# Designing a nanobody against an Amycolatopsis STAS domain

This site asks one binder to handle several kinds of chemistry at once. Hydrophobic side chains from the target's helices and a neighbouring strand lie among arginines and acidic residues, and the strand offers backbone groups for hydrogen bonding. A binder has to cover the nonpolar surface without stranding the polar groups around it.

The target is a STAS domain-containing protein from an unclassified Amycolatopsis: MARSFKNIDTSGRSSLAVETRHPRPGQALVMVGGEVDLATAPRLADEVNALCRTPHHSVVVDLSGVNFLSVRGIAVLLSLQRHCREASTELSLIFSPAVRRILERLDSSEFFATSELLRPAPMRTGPSCRA

The starting design is a nanobody (VHH): QVQLQESGGGLVQAGESLRLSCAASGGTSSIDSMGWFRQAPGKEREFVASIAKFFNASYAMDFVKGRFTISRDNSKNTLYLQMNSLKPEDTAVYYCAATKLFTVRMNRDLVDYWGQGTQVTVSS

Predicted starting complex, target first:
Amino acid sequence: MARSFKNIDTSGRSSLAVETRHPRPGQALVMVGGEVDLATAPRLADEVNALCRTPHHSVVVDLSGVNFLSVRGIAVLLSLQRHCREASTELSLIFSPAVRRILERLDSSEFFATSELLRPAPMRTGPSCRA
Amino acid sequence: QVQLQESGGGLVQAGESLRLSCAASGGTSSIDSMGWFRQAPGKEREFVASIAKFFNASYAMDFVKGRFTISRDNSKNTLYLQMNSLKPEDTAVYYCAATKLFTVRMNRDLVDYWGQGTQVTVSS
Repeated sequence: MARSFKNIDTSGRSSLAVETRHPRPGQALVMVGGEVDLATAPRLADEVNALCRTPHHSVVVDLSGVNFLSVRGIAVLLSLQRHCREASTELSLIFSPAVRRILERLDSSEFFATSELLRPAPMRTGPSCRA
Repeated sequence: QVQLQESGGGLVQAGESLRLSCAASGGTSSIDSMGWFRQAPGKEREFVASIAKFFNASYAMDFVKGRFTISRDNSKNTLYLQMNSLKPEDTAVYYCAATKLFTVRMNRDLVDYWGQGTQVTVSS
């Protein structure tokens, strides 16, 4: 069970760094760096889920430090977008050049329009507004 | 330099439909979200609906949900607002808006570019 220590954000191997700050009441700033791949996407999901348990007026996710974003990572961002829409929370995402290029390639292939993996989930609305 | 040009406004009777268009030109590759705001006489400009470039993500305020549909043609860099079942309280100048950020429920202060506006008048 020594593998839990390999998930240190600063390790440099398939690494992800996430820092959440609250510059003003009701505002969250999530700064993300490194790679959001199959191995690290669950950690981003944990941070996003924790964020969604507390009500916010606005959320900014700064992905300017992200140099890779997998389909699994995209699904995490879609989950956040759906939560913010349902909670009437203002959401802004800042994409890195690498992430933007990935999204543009997927968009030009009509991936977002036809992929069942990225469709807005038919998941039931959770109790997000109370928290 | 990004430029936004609205069209499709006019005078209609309550219950009728209009389709607004907004053509974007210039350095549009940096635009991640587009939307519509409206301003009735004596009121502040208010958000109506938005759509992002990615994830096919869209959002509309409750006061227009079910009546207005926002859509985007990425190949033409054109934003549309289909306005059905129009009511006199929908009378306003409608503004196209664009921002360099992916955003849900667009905030007026995050808008980087505005169109000149197109008048929609709904008579009873």

Every structure and outcome here comes from computer prediction, with nothing measured at the bench. Residues are numbered sequentially along each chain, not by an antibody scheme. Edits are always to the binder, and each round is compared with the baseline, the best design up to that point.

## 1. F102L and T103R

With F102L and T103R in CDR3, predicted affinity falls sharply, and no reliable pose emerges. In the baseline, binder F102 rests against target Q81, L93 and F95 and makes a backbone hydrogen bond with L93, while binder T103 hydrogen-bonds to the backbone of target L91. Losing the ring or crowding the strand with arginine could each disrupt this pairing, and the round cannot separate them.

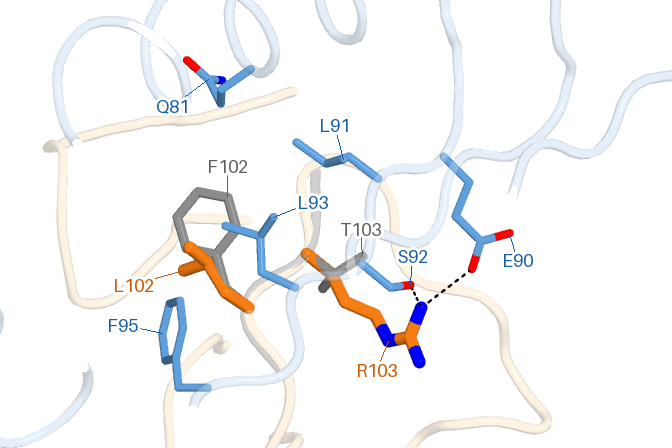
F102L and T103R near target L91, L93 and F95, with old side chains gray, new ones orange and target residues blue. The close-ups each come from a single predicted structure, whose polar contacts are dashed; the text counts only contacts that most of the models share.

## 2. F54R and V104Q

Combining F54R in CDR2 with V104Q in CDR3 brings a large fall in predicted affinity. Binder F54 normally lies against target F95, L103, E104, D107 and F112, and binder V104 against target Q81, R85 and L91. Both edits put polar groups where nonpolar ones were packed, which may be why the variant cannot be placed with confidence.

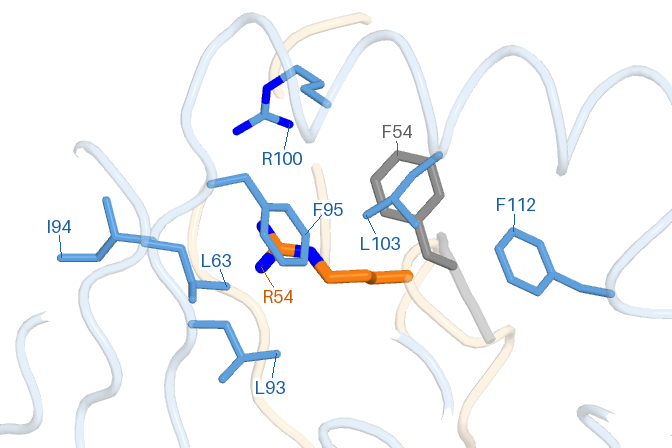
F54R laid onto the earlier design's pose, near target F95, R100, L103 and F112.

## 3. V104I

Predicted affinity rises with V104I in CDR3. Isoleucine keeps valine's contacts with target Q81, R85 and L91, including the backbone hydrogen bond to L91, and also reaches target C84. Next door, binder R105 now packs against target S88. The extra carbon probably fills a little space while preserving the branched shape that suits a strand. V104I enters the baseline.

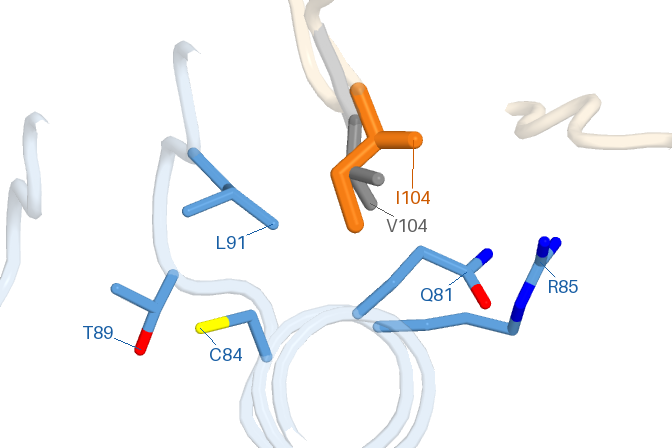
V104I beside target Q81, C84, R85 and L91.

## 4. F54G and L101Y

F54G in CDR2 and L101Y in CDR3 together make predicted affinity fall steeply, leaving no dependable pose. Glycine removes the ring that covers target F95, L103 and F112, whereas binder L101 only grazes target S92, L93 and I94. The first edit gives up more contact, but the bulkier tyrosine could also interfere.

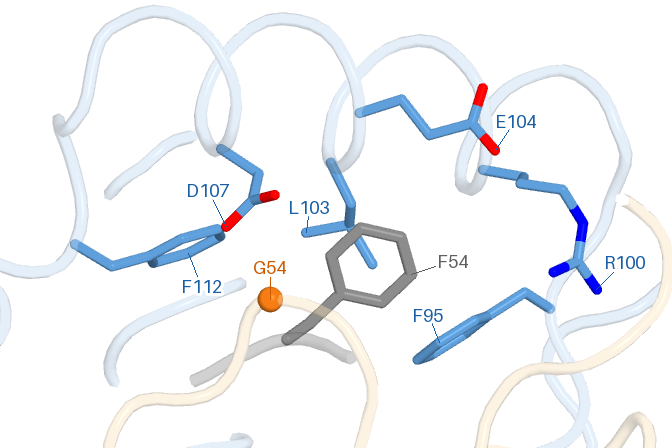
F54G laid onto the earlier design's pose, near target F95, L103, D107 and F112.

## 5. S30R, K53R and R105K

The edits are S30R in CDR1, K53R in CDR2 and R105K in CDR3, and predicted affinity rises. Binder position 30 has no lasting target contact before or after. Binder K53 formed a salt bridge with target E104, close to the like charge of target R100; arginine instead packs against E104 and bridges to target D107. Its longer reach and broad charged group plausibly suit this acidic pair.

Binder K105 keeps the hydrogen bond to the backbone of target S88 and the contact with E90, but stops packing against S88. Elsewhere, binder F55 gains target L77 and L93, while binder F102 loses target Q81. All three edits are carried forward, their individual contributions unknown.

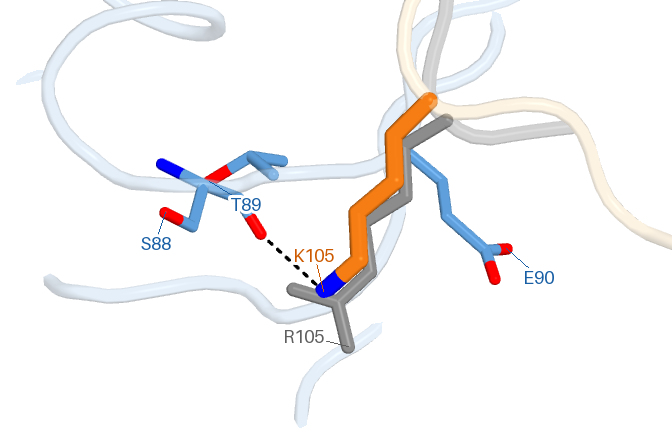
R105K beside target S88, T89 and E90.

## 6. F102I

F102I in CDR3 makes predicted affinity fall. Like phenylalanine, isoleucine touches target L93 and F95 and keeps the backbone hydrogen bond to L93. The surroundings adjust: target F95 exchanges binder F54 for F55, binder A57 loses target Q81, and binder S29 gains a backbone hydrogen bond to target R100. A smaller, branched side chain may support the neighbouring packing less well than a flat ring.

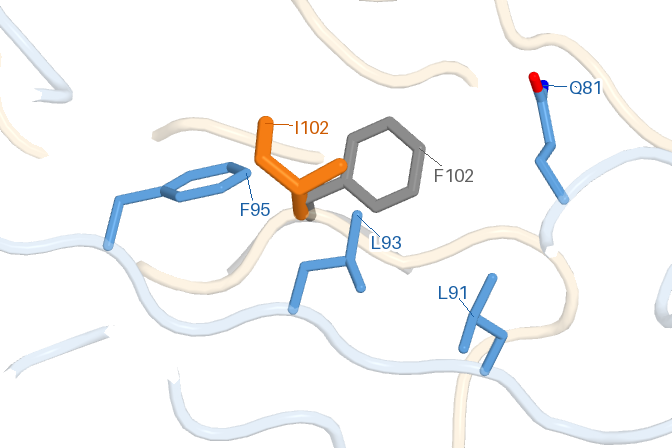
F102I near target Q81, L91, L93 and F95.

## 7. F102L

Predicted affinity also falls with F102L alone. Leucine retains the same contacts with target L93 and F95, so these do not explain the loss. Taken with round 6, the result suggests that aromatic shape or size matters beyond hydrophobicity. The fall is milder than in round 1, hinting that T103R added harm there, although the baseline has since changed.

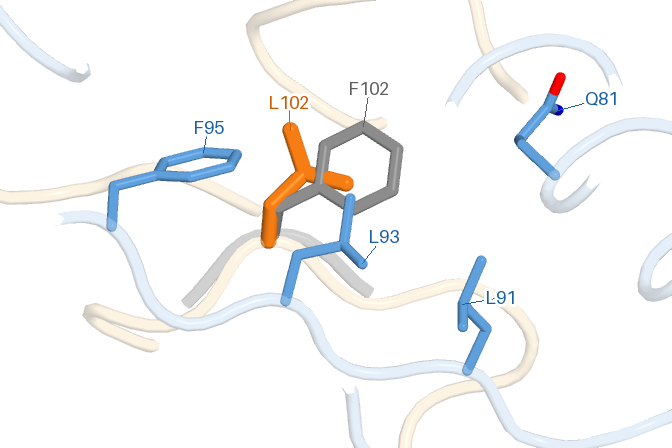
F102L near target Q81, L91, L93 and F95.

## 8. F54G

On its own, F54G in CDR2 causes a large fall in predicted affinity, and no credible pose remains. This isolates the phenylalanine, whose removal is damaging without the L101Y of round 4. Its ring probably anchors the loop on target F95, L103 and F112, and glycine may also leave the loop too flexible.

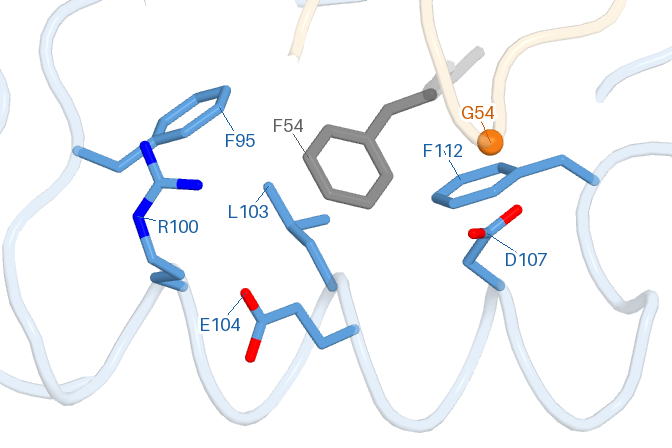
F54G laid onto the earlier design's pose, with target F95, L103, E104, D107 and F112.

## 9. A57I and N107S

When A57I in CDR2 accompanies N107S in CDR3, predicted affinity falls. Isoleucine meets target Q81 just as alanine did and finds no new partner, while the shorter serine gives up asparagine's hydrogen bond to target E90. Binder F55 also loses target L77 and L93, and binder Y59 loses a hydrogen bond to target S88. Crowding in CDR2, the missing bond to E90, or both could be responsible.

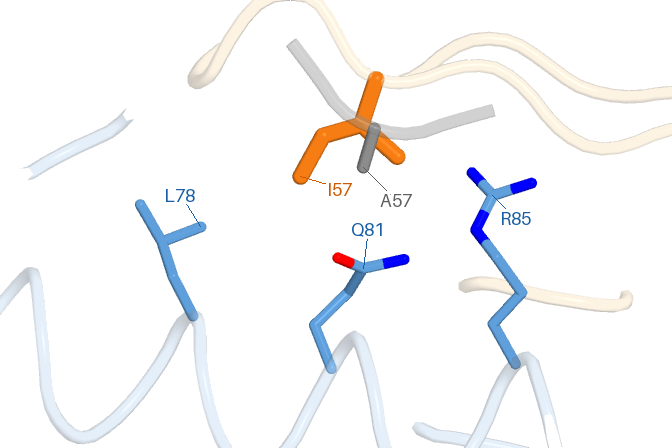
A57I near target L78, Q81 and R85.

## 10. F102W and I104V

With F102W and I104V in CDR3, predicted affinity rises sharply. Tryptophan keeps the contacts with target L93 and F95 and the backbone hydrogen bond to L93, and it extends over target L91 and S92. Binder T103 now packs against S92 as well. Valine, restored at binder position 104, keeps its backbone bond to target L91 but lacks isoleucine's packing on Q81 and L91.

Broader aromatic coverage of the strand would fit the losses seen with isoleucine and leucine at binder position 102. Valine may also make room for the larger ring, however, so the gain belongs to the pair. Both edits enter the baseline.

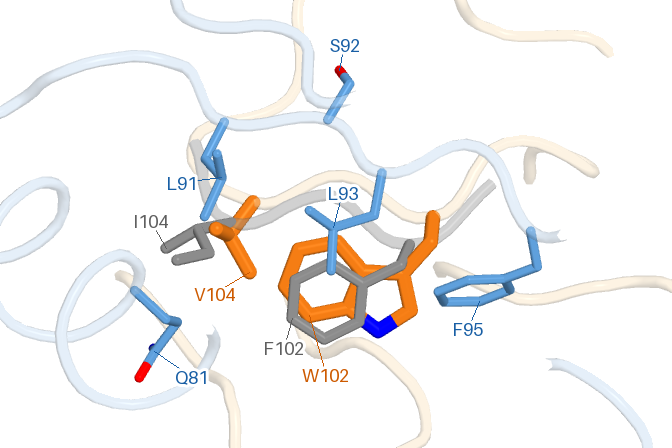
F102W and I104V near target Q81, L91, S92, L93 and F95.

## 11. R30F, F55Y and Y59K

A steep fall in predicted affinity follows R30F in CDR1 with F55Y and Y59K in CDR2. Phenylalanine at binder position 30 removes a like charge near target R100 but hardly touches it. Binder F55 sat among target I74, L77, L93, L103 and F112, whereas tyrosine meets only L78 and F112, perhaps because its hydroxyl is costly to bury.

Lysine at binder position 59 loses tyrosine's contacts with target R85 and S88, and may be repelled by R85. In CDR3, binder W102 gains target Q81 but loses S92, and binder K105 lets go of target S88. No single edit can be assigned the loss.

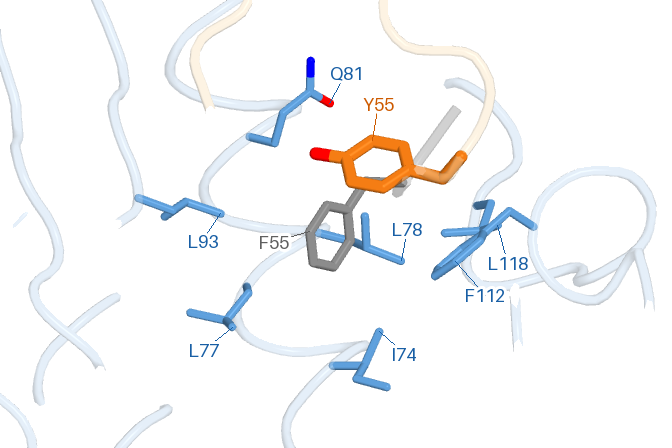
F55Y among target I74, L77, L78, L93 and F112.

## 12. F54G and F55G

Making both F54G and F55G in CDR2 sends predicted affinity down sharply, with no trustworthy pose. Together these rings cover the hydrophobic patch formed by target I74, L77, L93, F95, L103 and F112. Since F54G alone was already so damaging, this round says little about binder F55 itself.

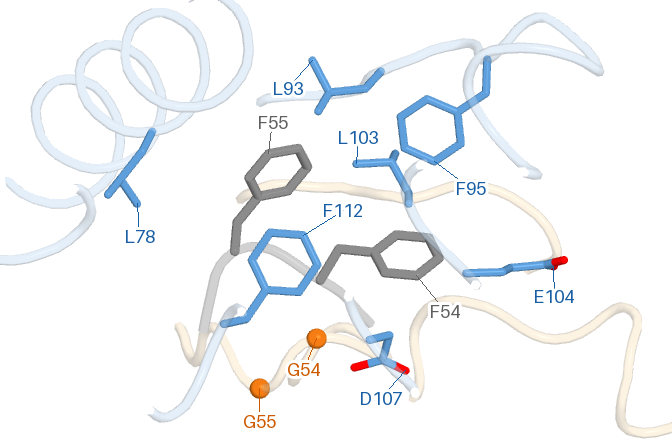
F54G and F55G laid onto the earlier design's pose, near target L93, F95, L103 and F112.

## 13. F55G

Predicted affinity falls a long way with F55G alone. Glycine makes no stable contact where the ring met target I74, L77, L93, L103 and F112, and the binder shifts. Binder R53 and F54 lose target D107, and binder A57 loses target Q81. New contacts from binder F54, N56 and L101 to target R100, A113 and I94, respectively, do not compensate. The ring appears both to fill the patch and to hold the loop in position.

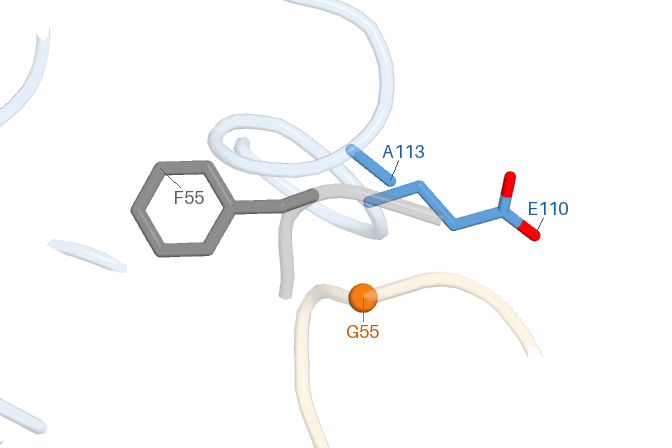
F55G with the old binder laid onto the new pose, near target E110 and A113.

## 14. R53K and A57P

For R53K and A57P in CDR2, predicted affinity falls. In this baseline, binder R53 forms salt bridges with both target E104 and D107; lysine loses them yet stays near the positive charge of target R100. Proline keeps alanine's contact with target Q81 but may constrain the loop. The lost bridges agree with the reading of round 5, though neither round isolates position 53.

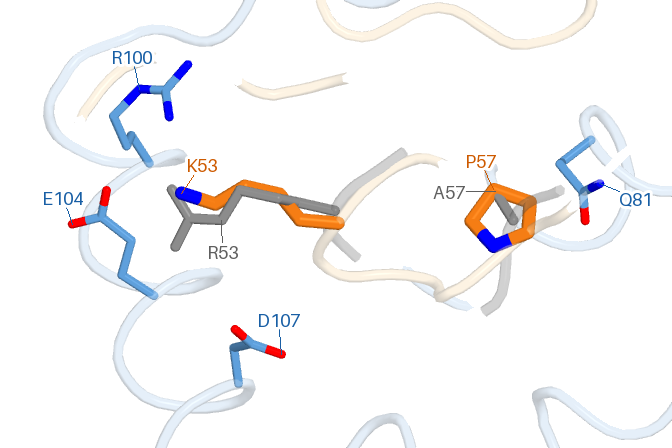
R53K and A57P near target Q81, R100, E104 and D107.

## 15. Y59S

The single edit Y59S in CDR2 makes predicted affinity fall. Tyrosine lies against target R85 and S88 and hydrogen-bonds to S88, while serine holds no lasting contact. A hydroxyl alone seems insufficient: the ring probably supplies both the reach to S88 and a flat face for the arginine to rest on.

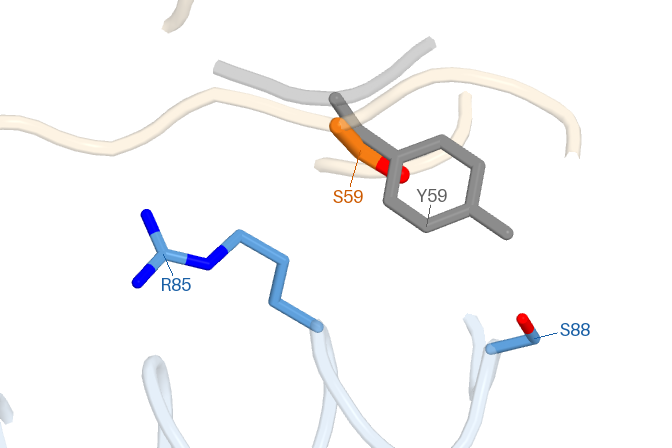
Y59S near target R85 and S88.

## What this target wants

The best design is that of round 10, which carries S30R, K53R, F102W and R105K and has a predicted affinity far above that of the start.

Its sequence is: QVQLQESGGGLVQAGESLRLSCAASGGTSRIDSMGWFRQAPGKEREFVASIARFFNASYAMDFVKGRFTISRDNSKNTLYLQMNSLKPEDTAVYYCAATKLWTVKMNRDLVDYWGQGTQVTVSS

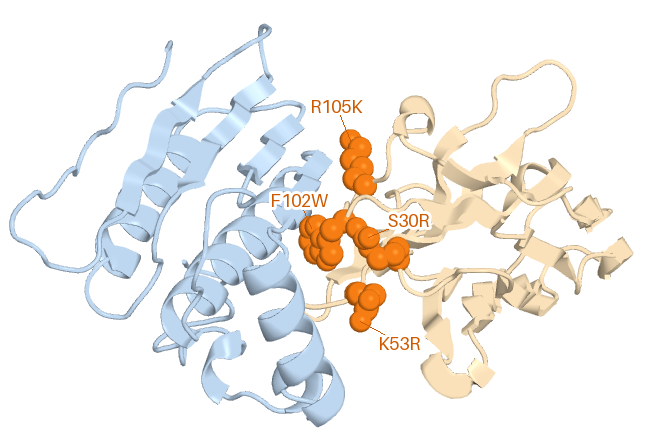
The whole final complex, with the target pale blue, the binder pale orange and side chains that differ from the start as orange spheres.

The predictions favor an aromatic core. Binder F54 and F55 cover the hydrophobic patch around target L103 and F112, and neither tolerates glycine. Binder position 102 prefers an aromatic ring over target L93 and F95, with tryptophan in the best design. Backbone hydrogen bonds from binder positions 102 and 104 pair CDR3 with target L93 and L91. Position 104 suits a branched nonpolar residue: isoleucine is favored alongside F102, while valine accompanies W102, and isoleucine with tryptophan remains untested.

Around that core, the predictions favor tyrosine at binder position 59, against target R85 and S88. Less certain, because no edit isolates them, are binder R53 against target E104 and D107, binder N107 against target E90, and the salt bridge from binder D32 to target R100. Binder R30 has no demonstrated benefit of its own.

The clearest things to avoid are shrinking binder positions 54, 55 and 59 and placing leucine or isoleucine at 102. Adding polar or charged groups at binder positions 54, 55, 103 and 104 also looks risky, although those edits were tested only in combinations.